User: The target is an SDR family NAD(P)-dependent oxidoreductase from Aeromicrobium.

Target sequence: MAADRIVVGSAGDDTGARTIARRLRDEGHEIVFVGGRQSPEQLAATAVAEDAVRVVVDAGSSDAQRVRDALHALGAGDITVEPAV

Starting minibinder: SPNLIESRQTNAELAGESAKVLAKVEKAEAEGGSASKETLKQIDELFEQFKQLLLAIIPFIATEPPYKEEFLELLAQVRKVVKALRKAKDANS

Co-folded model of the target and the binder:
Amino acid sequence: MAADRIVVGSAGDDTGARTIARRLRDEGHEIVFVGGRQSPEQLAATAVAEDAVRVVVDAGSSDAQRVRDALHALGAGDITVEPAV
Amino acid sequence: SPNLIESRQTNAELAGESAKVLAKVEKAEAEGGSASKETLKQIDELFEQFKQLLLAIIPFIATEPPYKEEFLELLAQVRKVVKALRKAKDANS
Repeated sequence: MAADRIVVGSAGDDTGARTIARRLRDEGHEIVFVGGRQSPEQLAATAVAEDAVRVVVDAGSSDAQRVRDALHALGAGDITVEPAV
Repeated sequence: SPNLIESRQTNAELAGESAKVLAKVEKAEAEGGSASKETLKQIDELFEQFKQLLLAIIPFIATEPPYKEEFLELLAQVRKVVKALRKAKDANS
């Protein structure tokens, strides 16, 4: 079966997120790269719509928590959120 | 509230359309083929509609509206159908 789907994006510039997406793709994960300029709400909505198991946010821990809060509001707290690194 | 009622109607419509498209894929697979290019496009359009619905409801749900739990149960049903659509699209791509 295919590897778990991971949404990768950034609230700002997408340079770091591109590097992270490439690394995760090389590790065998299926990546949904949404680019930069994504709100926490956009990342959460994308993760639910794409049936992702994980969101990797190239941003600080406060952005990761805002994505978790948005996922919780949708009843999708089973989707994990990690800040980049 | 009017926003919650409107969102319930949109959820129900999305669930219905998603089920119809899933049935098309299942029929094609049962006949030994794969989903048509048009059906795969319909799936992508449904994914975008679902994403837009989710964006619209996040700030509304955060206000703790009445009947929130009923709405989230319906949303969970839509999410299940969309997951099946995603799986079907992956198998046909």

Reply: All structures and binding changes here are computed predictions, unconfirmed by measurement.

User: In the binder's third helix, Arg86 forms a salt bridge with target Glu50 and lies against Asp51 and the like-charged Arg5. Any binding benefit from phenylalanine in its place?

Reply: None. It's a predicted liability. The ring touches the same target residues but cannot form the salt bridge, which probably outweighs any relief from repulsion. The starting design remains the template.

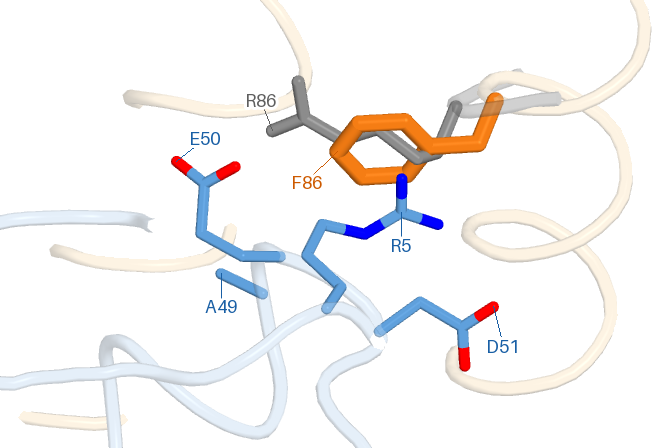
Phenylalanine in place of Arg86 near target Arg5, Glu50 and Asp51, with the old side chain gray, the new one orange and target residues blue. These views use one predicted model apiece and draw its polar contacts as dashes; only those that persist from model to model count as bonds in the text.

User: On the same helix, Leu75 touches target Leu74, and Lys83 pairs with target Asp51. Would lysine in place of Leu75, with methionine in place of Lys83, disrupt binding?

Reply: Yes, predicted binding is severely disrupted, and no reliable bound arrangement emerges. A charge at a hydrophobic contact and a missing salt bridge could each be responsible.

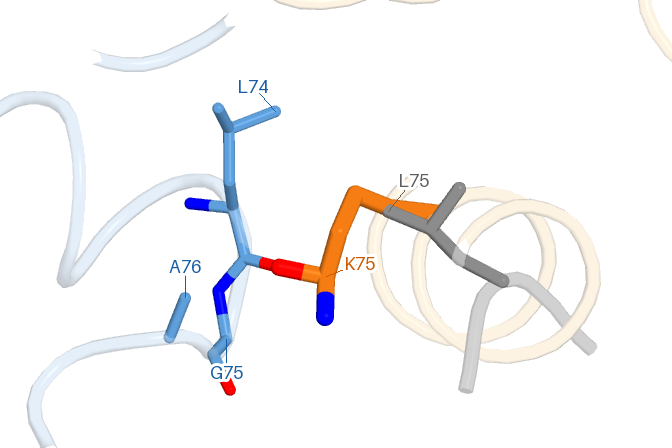
Lysine in place of Leu75, near target Leu74, Gly75 and Ala76.

User: Ala30, in the binder's first helix, has no lasting target contact. Does lysine in its place compromise recognition?

Reply: Yes, recognition is predicted to suffer. Lysine makes no lasting contact either, so the interface doesn't explain the loss.

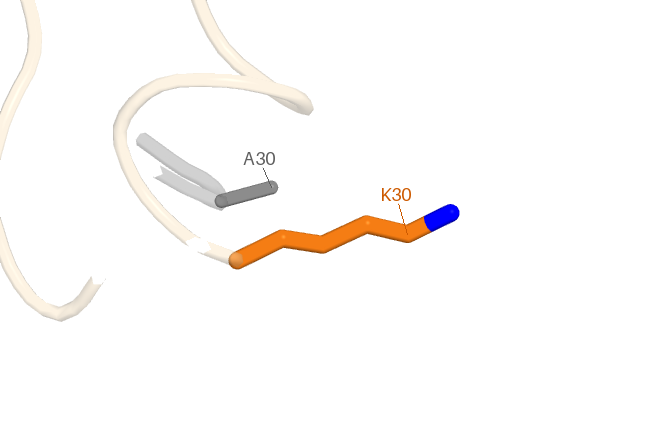
Lysine in place of Ala30, with no target residue close enough to draw.

User: Binder Leu75 rests on target Leu74. Is binding diminished with phenylalanine in place of Leu75?

Reply: Yes, predicted binding is diminished. The ring reaches target Val48 as well as Leu74, but its rigid bulk may fit this patch poorly.

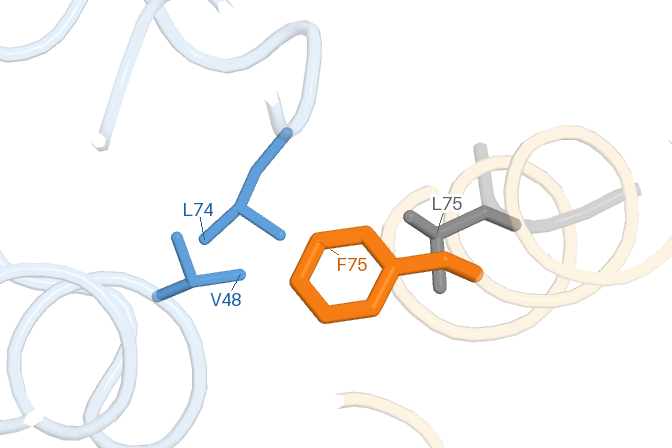
Phenylalanine in place of Leu75, beside target Val48 and Leu74.

User: Leu55, in the binder's second helix, touches target Glu41, Gln42 and Ala45. Any benefit from phenylalanine there, together with methionine in place of Leu75, the neighbor of target Leu74?

Reply: Yes, a predicted benefit, and both substitutions enter the template. Phe55 meets target Gln42 and Ala45, while Met75 keeps target Leu74. Binder Ile61 and Phe71 also reach that leucine, as Ile58 leaves it for target Gln42. The surfaces may fit better, though neither substitution can be credited alone.

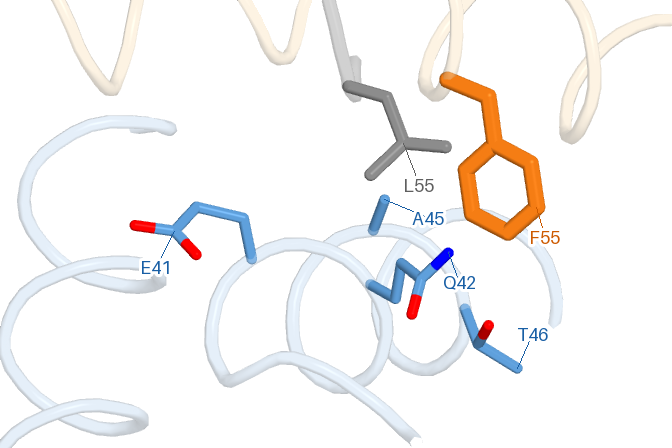
Phenylalanine in place of Leu55, near target Glu41, Gln42, Ala45 and Thr46.

User: Second-helix Lys51 touches target Ala49. Third-helix Arg79 contacts target Val48 and Ala76, hydrogen-bonds to the Gly75 backbone and pairs with Asp78. Would methionine in place of Lys51 and histidine in place of Arg79 disrupt binding?

Reply: Yes, modelled binding is badly disrupted, leaving the binder's placement uncertain. Histidine probably lacks the reach and charge to hold target Asp78, but the methionine may contribute too.

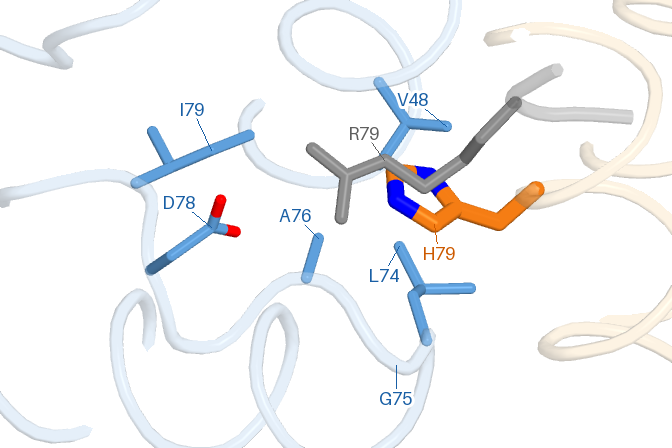
Histidine in place of Arg79, near target Val48, Gly75, Ala76 and Asp78.

User: Binder Lys51 and Met75 touch target Ala49 and Leu74, respectively. Does tryptophan in place of each compromise recognition?

Reply: Yes, predicted recognition is greatly compromised. No dependable complex emerges, perhaps because one or both large rings keep the helices from sitting close together.

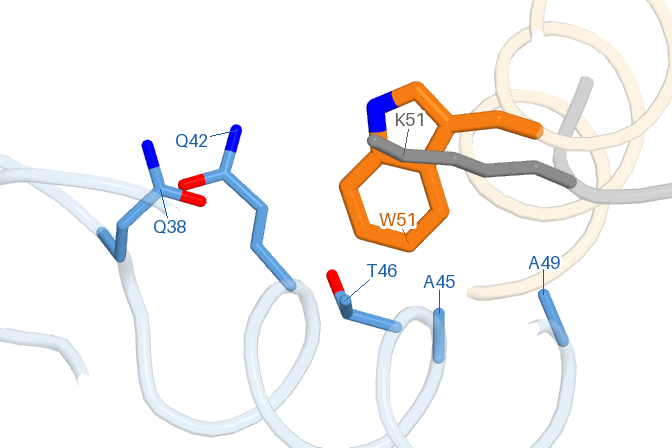
Tryptophan in place of Lys51, near target Gln42, Ala45, Thr46 and Ala49.

User: Ile58, in the binder's second helix, lies against target Glu41 and Gln42. Is binding diminished with alanine in its place?

Reply: Yes, it is expected to weaken. Alanine only grazes target Leu74, and neighboring contacts rearrange. A methyl group is probably too small to fill the space between the helices.

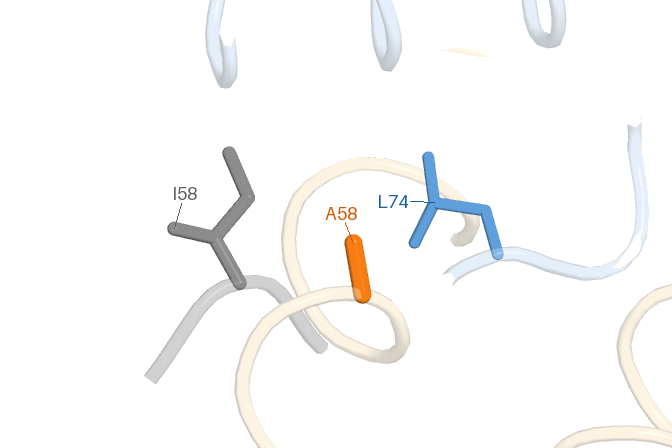
Alanine in place of Ile58 near target Leu74, with the old binder overlaid on the new pose.

User: Binder Arg86 now pairs with target Glu30 and Glu50, hydrogen-bonds to the Glu50 backbone and touches Arg5 and Asp51. Any benefit from tyrosine in its place?

Reply: None. It's a major predicted liability. Tyrosine stays against target Arg5 and Asp51 but loses the salt bridges and backbone bond. As with phenylalanine, a neutral ring seems a poor substitute for positive charge among these acidic residues.

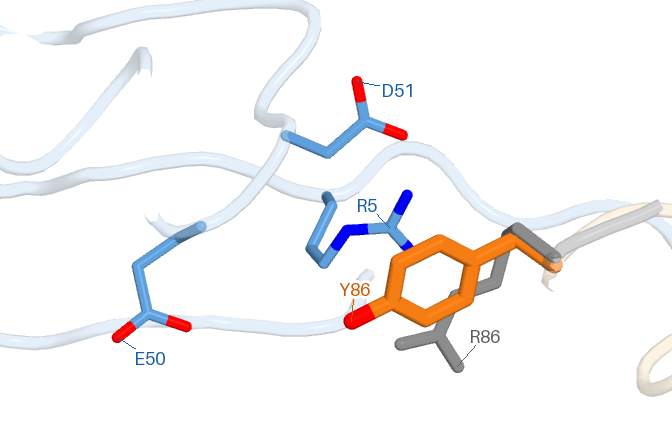
Tyrosine in place of Arg86 near target Arg5, Glu50 and Asp51, with the old binder overlaid on the new pose.

User: Tyr67, in a binder loop, touches target Ala73. Would phenylalanine in its place disrupt binding?

Reply: Yes, computed binding weakens. Phenylalanine has no persistent target contact, and binder Arg86 loses its backbone bond to target Glu50. The hydroxyl may help position the loop.

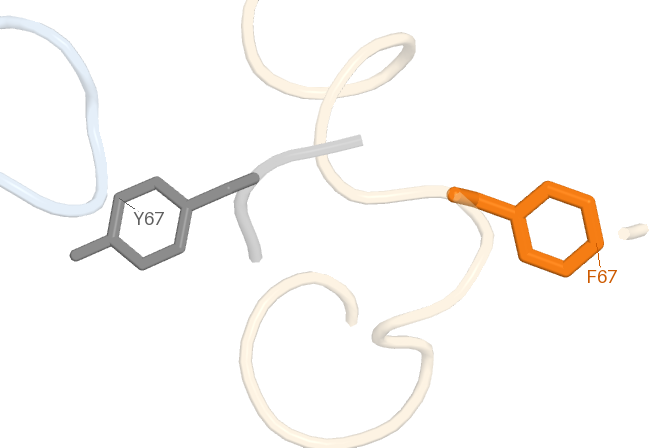
Phenylalanine in place of Tyr67, with the old binder overlaid on the new pose and no target residue nearby.

User: In the binder's third helix, Val82 touches target Ala49, and Lys83 pairs with target Asp51. Does leucine in place of Val82, with proline in place of Lys83, compromise recognition?

Reply: Yes, severely, by prediction. Leucine merely brushes target Val48, Ala49 and Asp51, and proline touches Asp51 without a salt bridge. Binder Arg86 also loses its pairing with target Glu30. Proline lacks a backbone amide hydrogen and may distort the helix, though leucine's share is unknown.

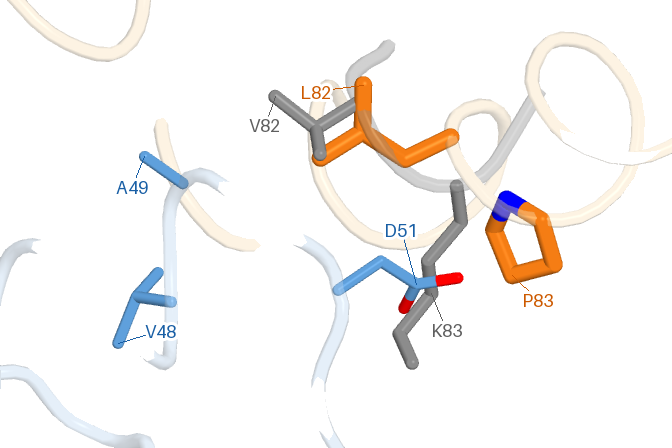
Leucine in place of Val82 and proline in place of Lys83, near target Val48, Ala49 and Asp51.

User: Pro59, in the binder's second helix, makes no consistent target contact. Is binding diminished with histidine in its place?

Reply: No; predicted binding is enhanced, and His59 joins the template. It makes no consistent contact itself, but binder Lys51 gains a salt bridge to target Glu50, and Phe55 trades target Gln42 for Thr46, while some other packing is lost. Removing proline may let the helix settle better.

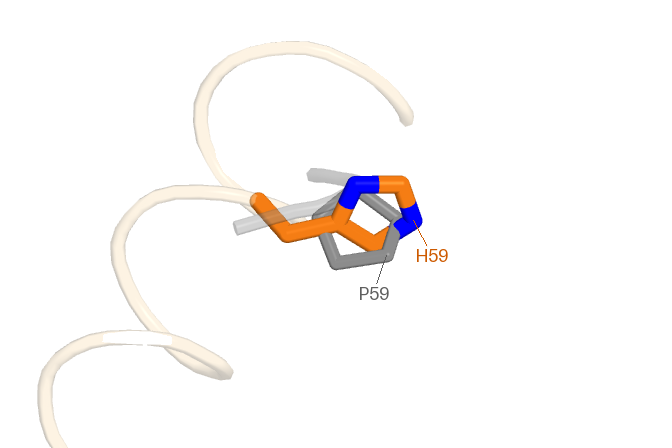
Histidine in place of Pro59, with the old binder overlaid on the new pose and no target residue nearby.

User: Binder Met75 now sits against target Val48 and Leu74. Any benefit from phenylalanine in its place?

Reply: None. It's a large predicted liability. The ring has the same partners, so those contacts alone don't explain it. Along with the earlier phenylalanine trial here, this suggests a site better shaped for an aliphatic chain.

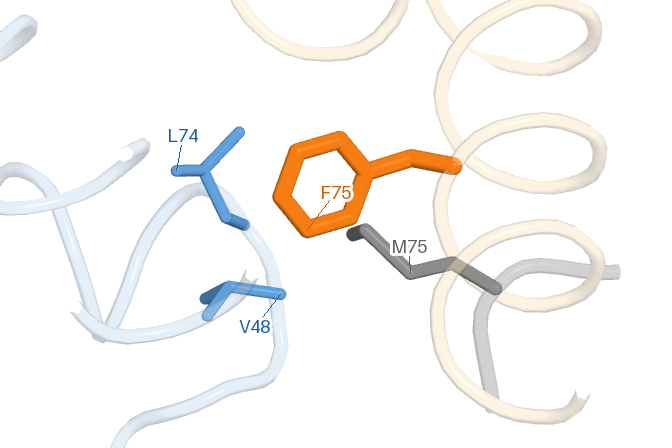
Phenylalanine in place of Met75, beside target Val48 and Leu74.

User: Binder Phe55 covers target Ala45, Thr46 and Ala49, while Met75 meets target Val48 and Leu74. Would restoring leucine in place of both Phe55 and Met75 disrupt binding?

Reply: No, predicted binding looks about the same, and the template stays. Leu55 keeps only target Ala49, and Leu75 only target Leu74, while binder Arg79 picks up target Val48. With His59 present, the earlier pair of substitutions seems to matter less.

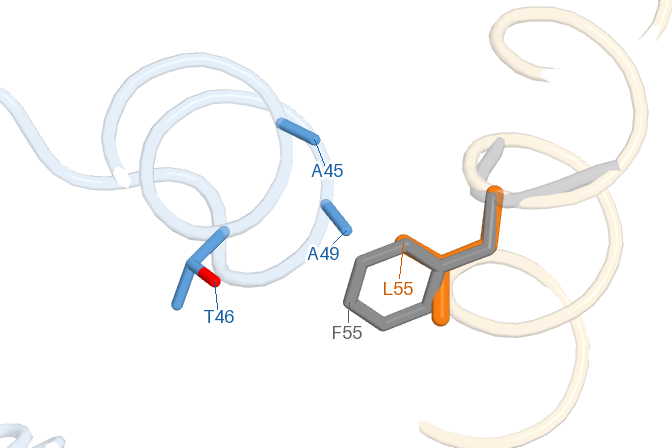
Leucine in place of Phe55, near target Ala45, Thr46 and Ala49.

User: Second-helix Leu54 rests on target Val48 and Ala49. Does arginine in its place compromise recognition, combined with leucine in place of Phe55, which covers target Ala45, Thr46 and Ala49?

Reply: Yes, modelled recognition is compromised. Arginine hydrogen-bonds to the backbone of target Val48 and Ala49, Leu55 retains only target Ala49, and binder Lys51 and Met75 lose some packing. Since Leu55 is tolerated in the preceding trial, the likelier cause is charge in a hydrophobic patch.

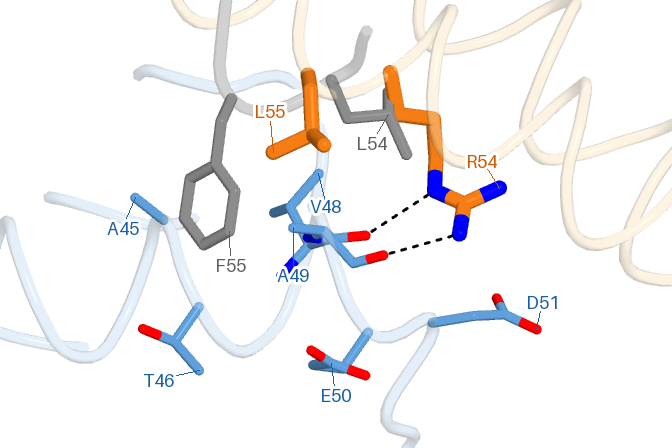
Arginine in place of Leu54 and leucine in place of Phe55, near target Ala45, Thr46, Val48 and Ala49.

User: Binder Met75 touches target Val48 and Leu74, while Arg79 touches target Ala76 and pairs with Asp78. Is binding diminished with proline in place of Met75 and valine in place of Arg79?

Reply: Yes, predicted binding falls sharply. The binder shifts, with proline against target Leu74 and valine scarcely reaching target Val48. The salt bridge to target Asp78 disappears, as does that from binder Lys51 to target Glu50. Helix distortion and lost charge pairing are both plausible causes.

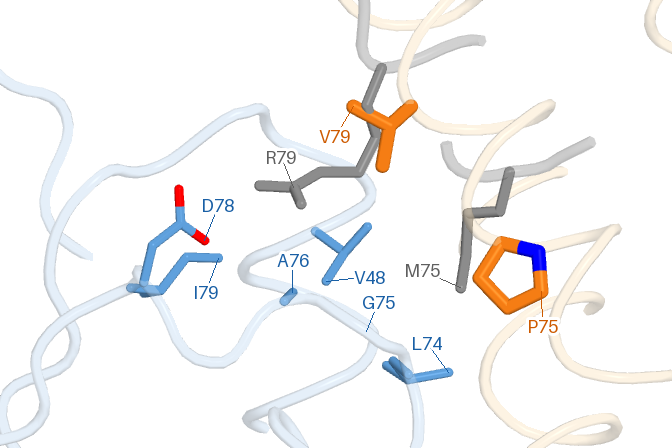
Proline in place of Met75 and valine in place of Arg79, near target Val48, Leu74, Ala76 and Asp78.

User: Binder Phe55 spans target Ala45, Thr46 and Ala49. Any benefit from threonine in its place?

Reply: No predicted benefit, no apparent harm, so the template keeps Phe55. Threonine only skims target Ala49, suggesting that the ring's packing is dispensable in this template.

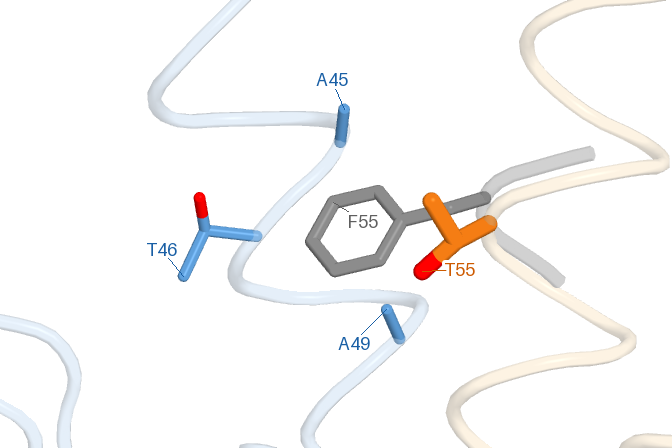
Threonine in place of Phe55, near target Ala45, Thr46 and Ala49.

User: Would histidine in place of Phe55, on that same patch, disrupt binding when combined with glutamate in place of Arg79, the partner of target Ala76 and Asp78?

Reply: Yes, computed binding is heavily disrupted, with no trustworthy placement of the binder. Glutamate probably repels target Asp78. Position 55 tolerates other side chains, although histidine is not tested alone.

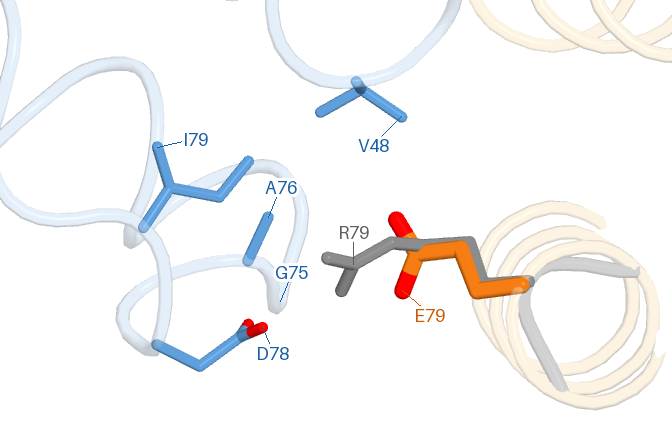
Glutamate in place of Arg79 near target Val48, Ala76 and Asp78, with the variant overlaid on the earlier design's pose.

User: Which design is best overall?

Reply: The template carrying Phe55, His59 and Met75. It is predicted to bind far better than the start, with a confidently modelled interface.

Final sequence: SPNLIESRQTNAELAGESAKVLAKVEKAEAEGGSASKETLKQIDELFEQFKQLLFAIIHFIATEPPYKEEFLELMAQVRKVVKALRKAKDANS

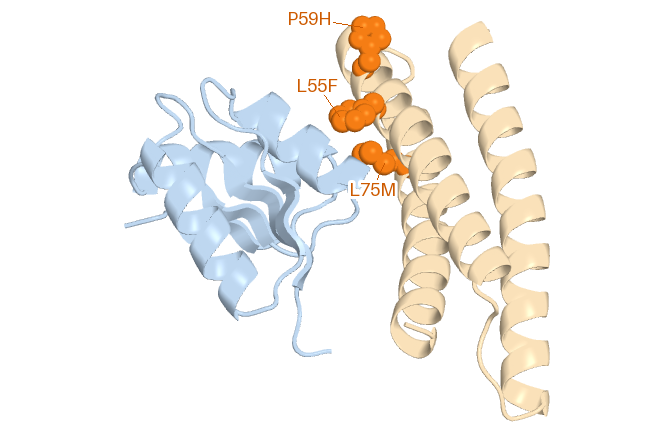
The final complex, with the target pale blue, the binder pale orange and side chains that differ from the start as orange spheres.

User: What does this target want from a binder?

Reply: The predictions favor a hydrophobic center flanked by positive charges. Binder Leu54, Ile58, Leu72 and Met75 cover target Ala45, Val48, Ala49 and Leu74, where medium-sized aliphatic side chains seem to fit. Around them, binder Lys51 pairs with target Glu50, Arg79 with target Asp78, and Lys83 and Arg86 with target Asp51. The case for Arg86 is clearest, since the other charges change only alongside a second substitution.

On the binder, the predictions also favor keeping Tyr67 and Ala30 and having histidine rather than proline at 59. With His59 present, position 55 accepts phenylalanine, leucine or threonine. They disfavor aromatic rings at 75 and 86 and alanine at 58. Less directly, the combined substitutions argue against charge at 54 or 75, losing arginine at 79, and proline in the contacting helices.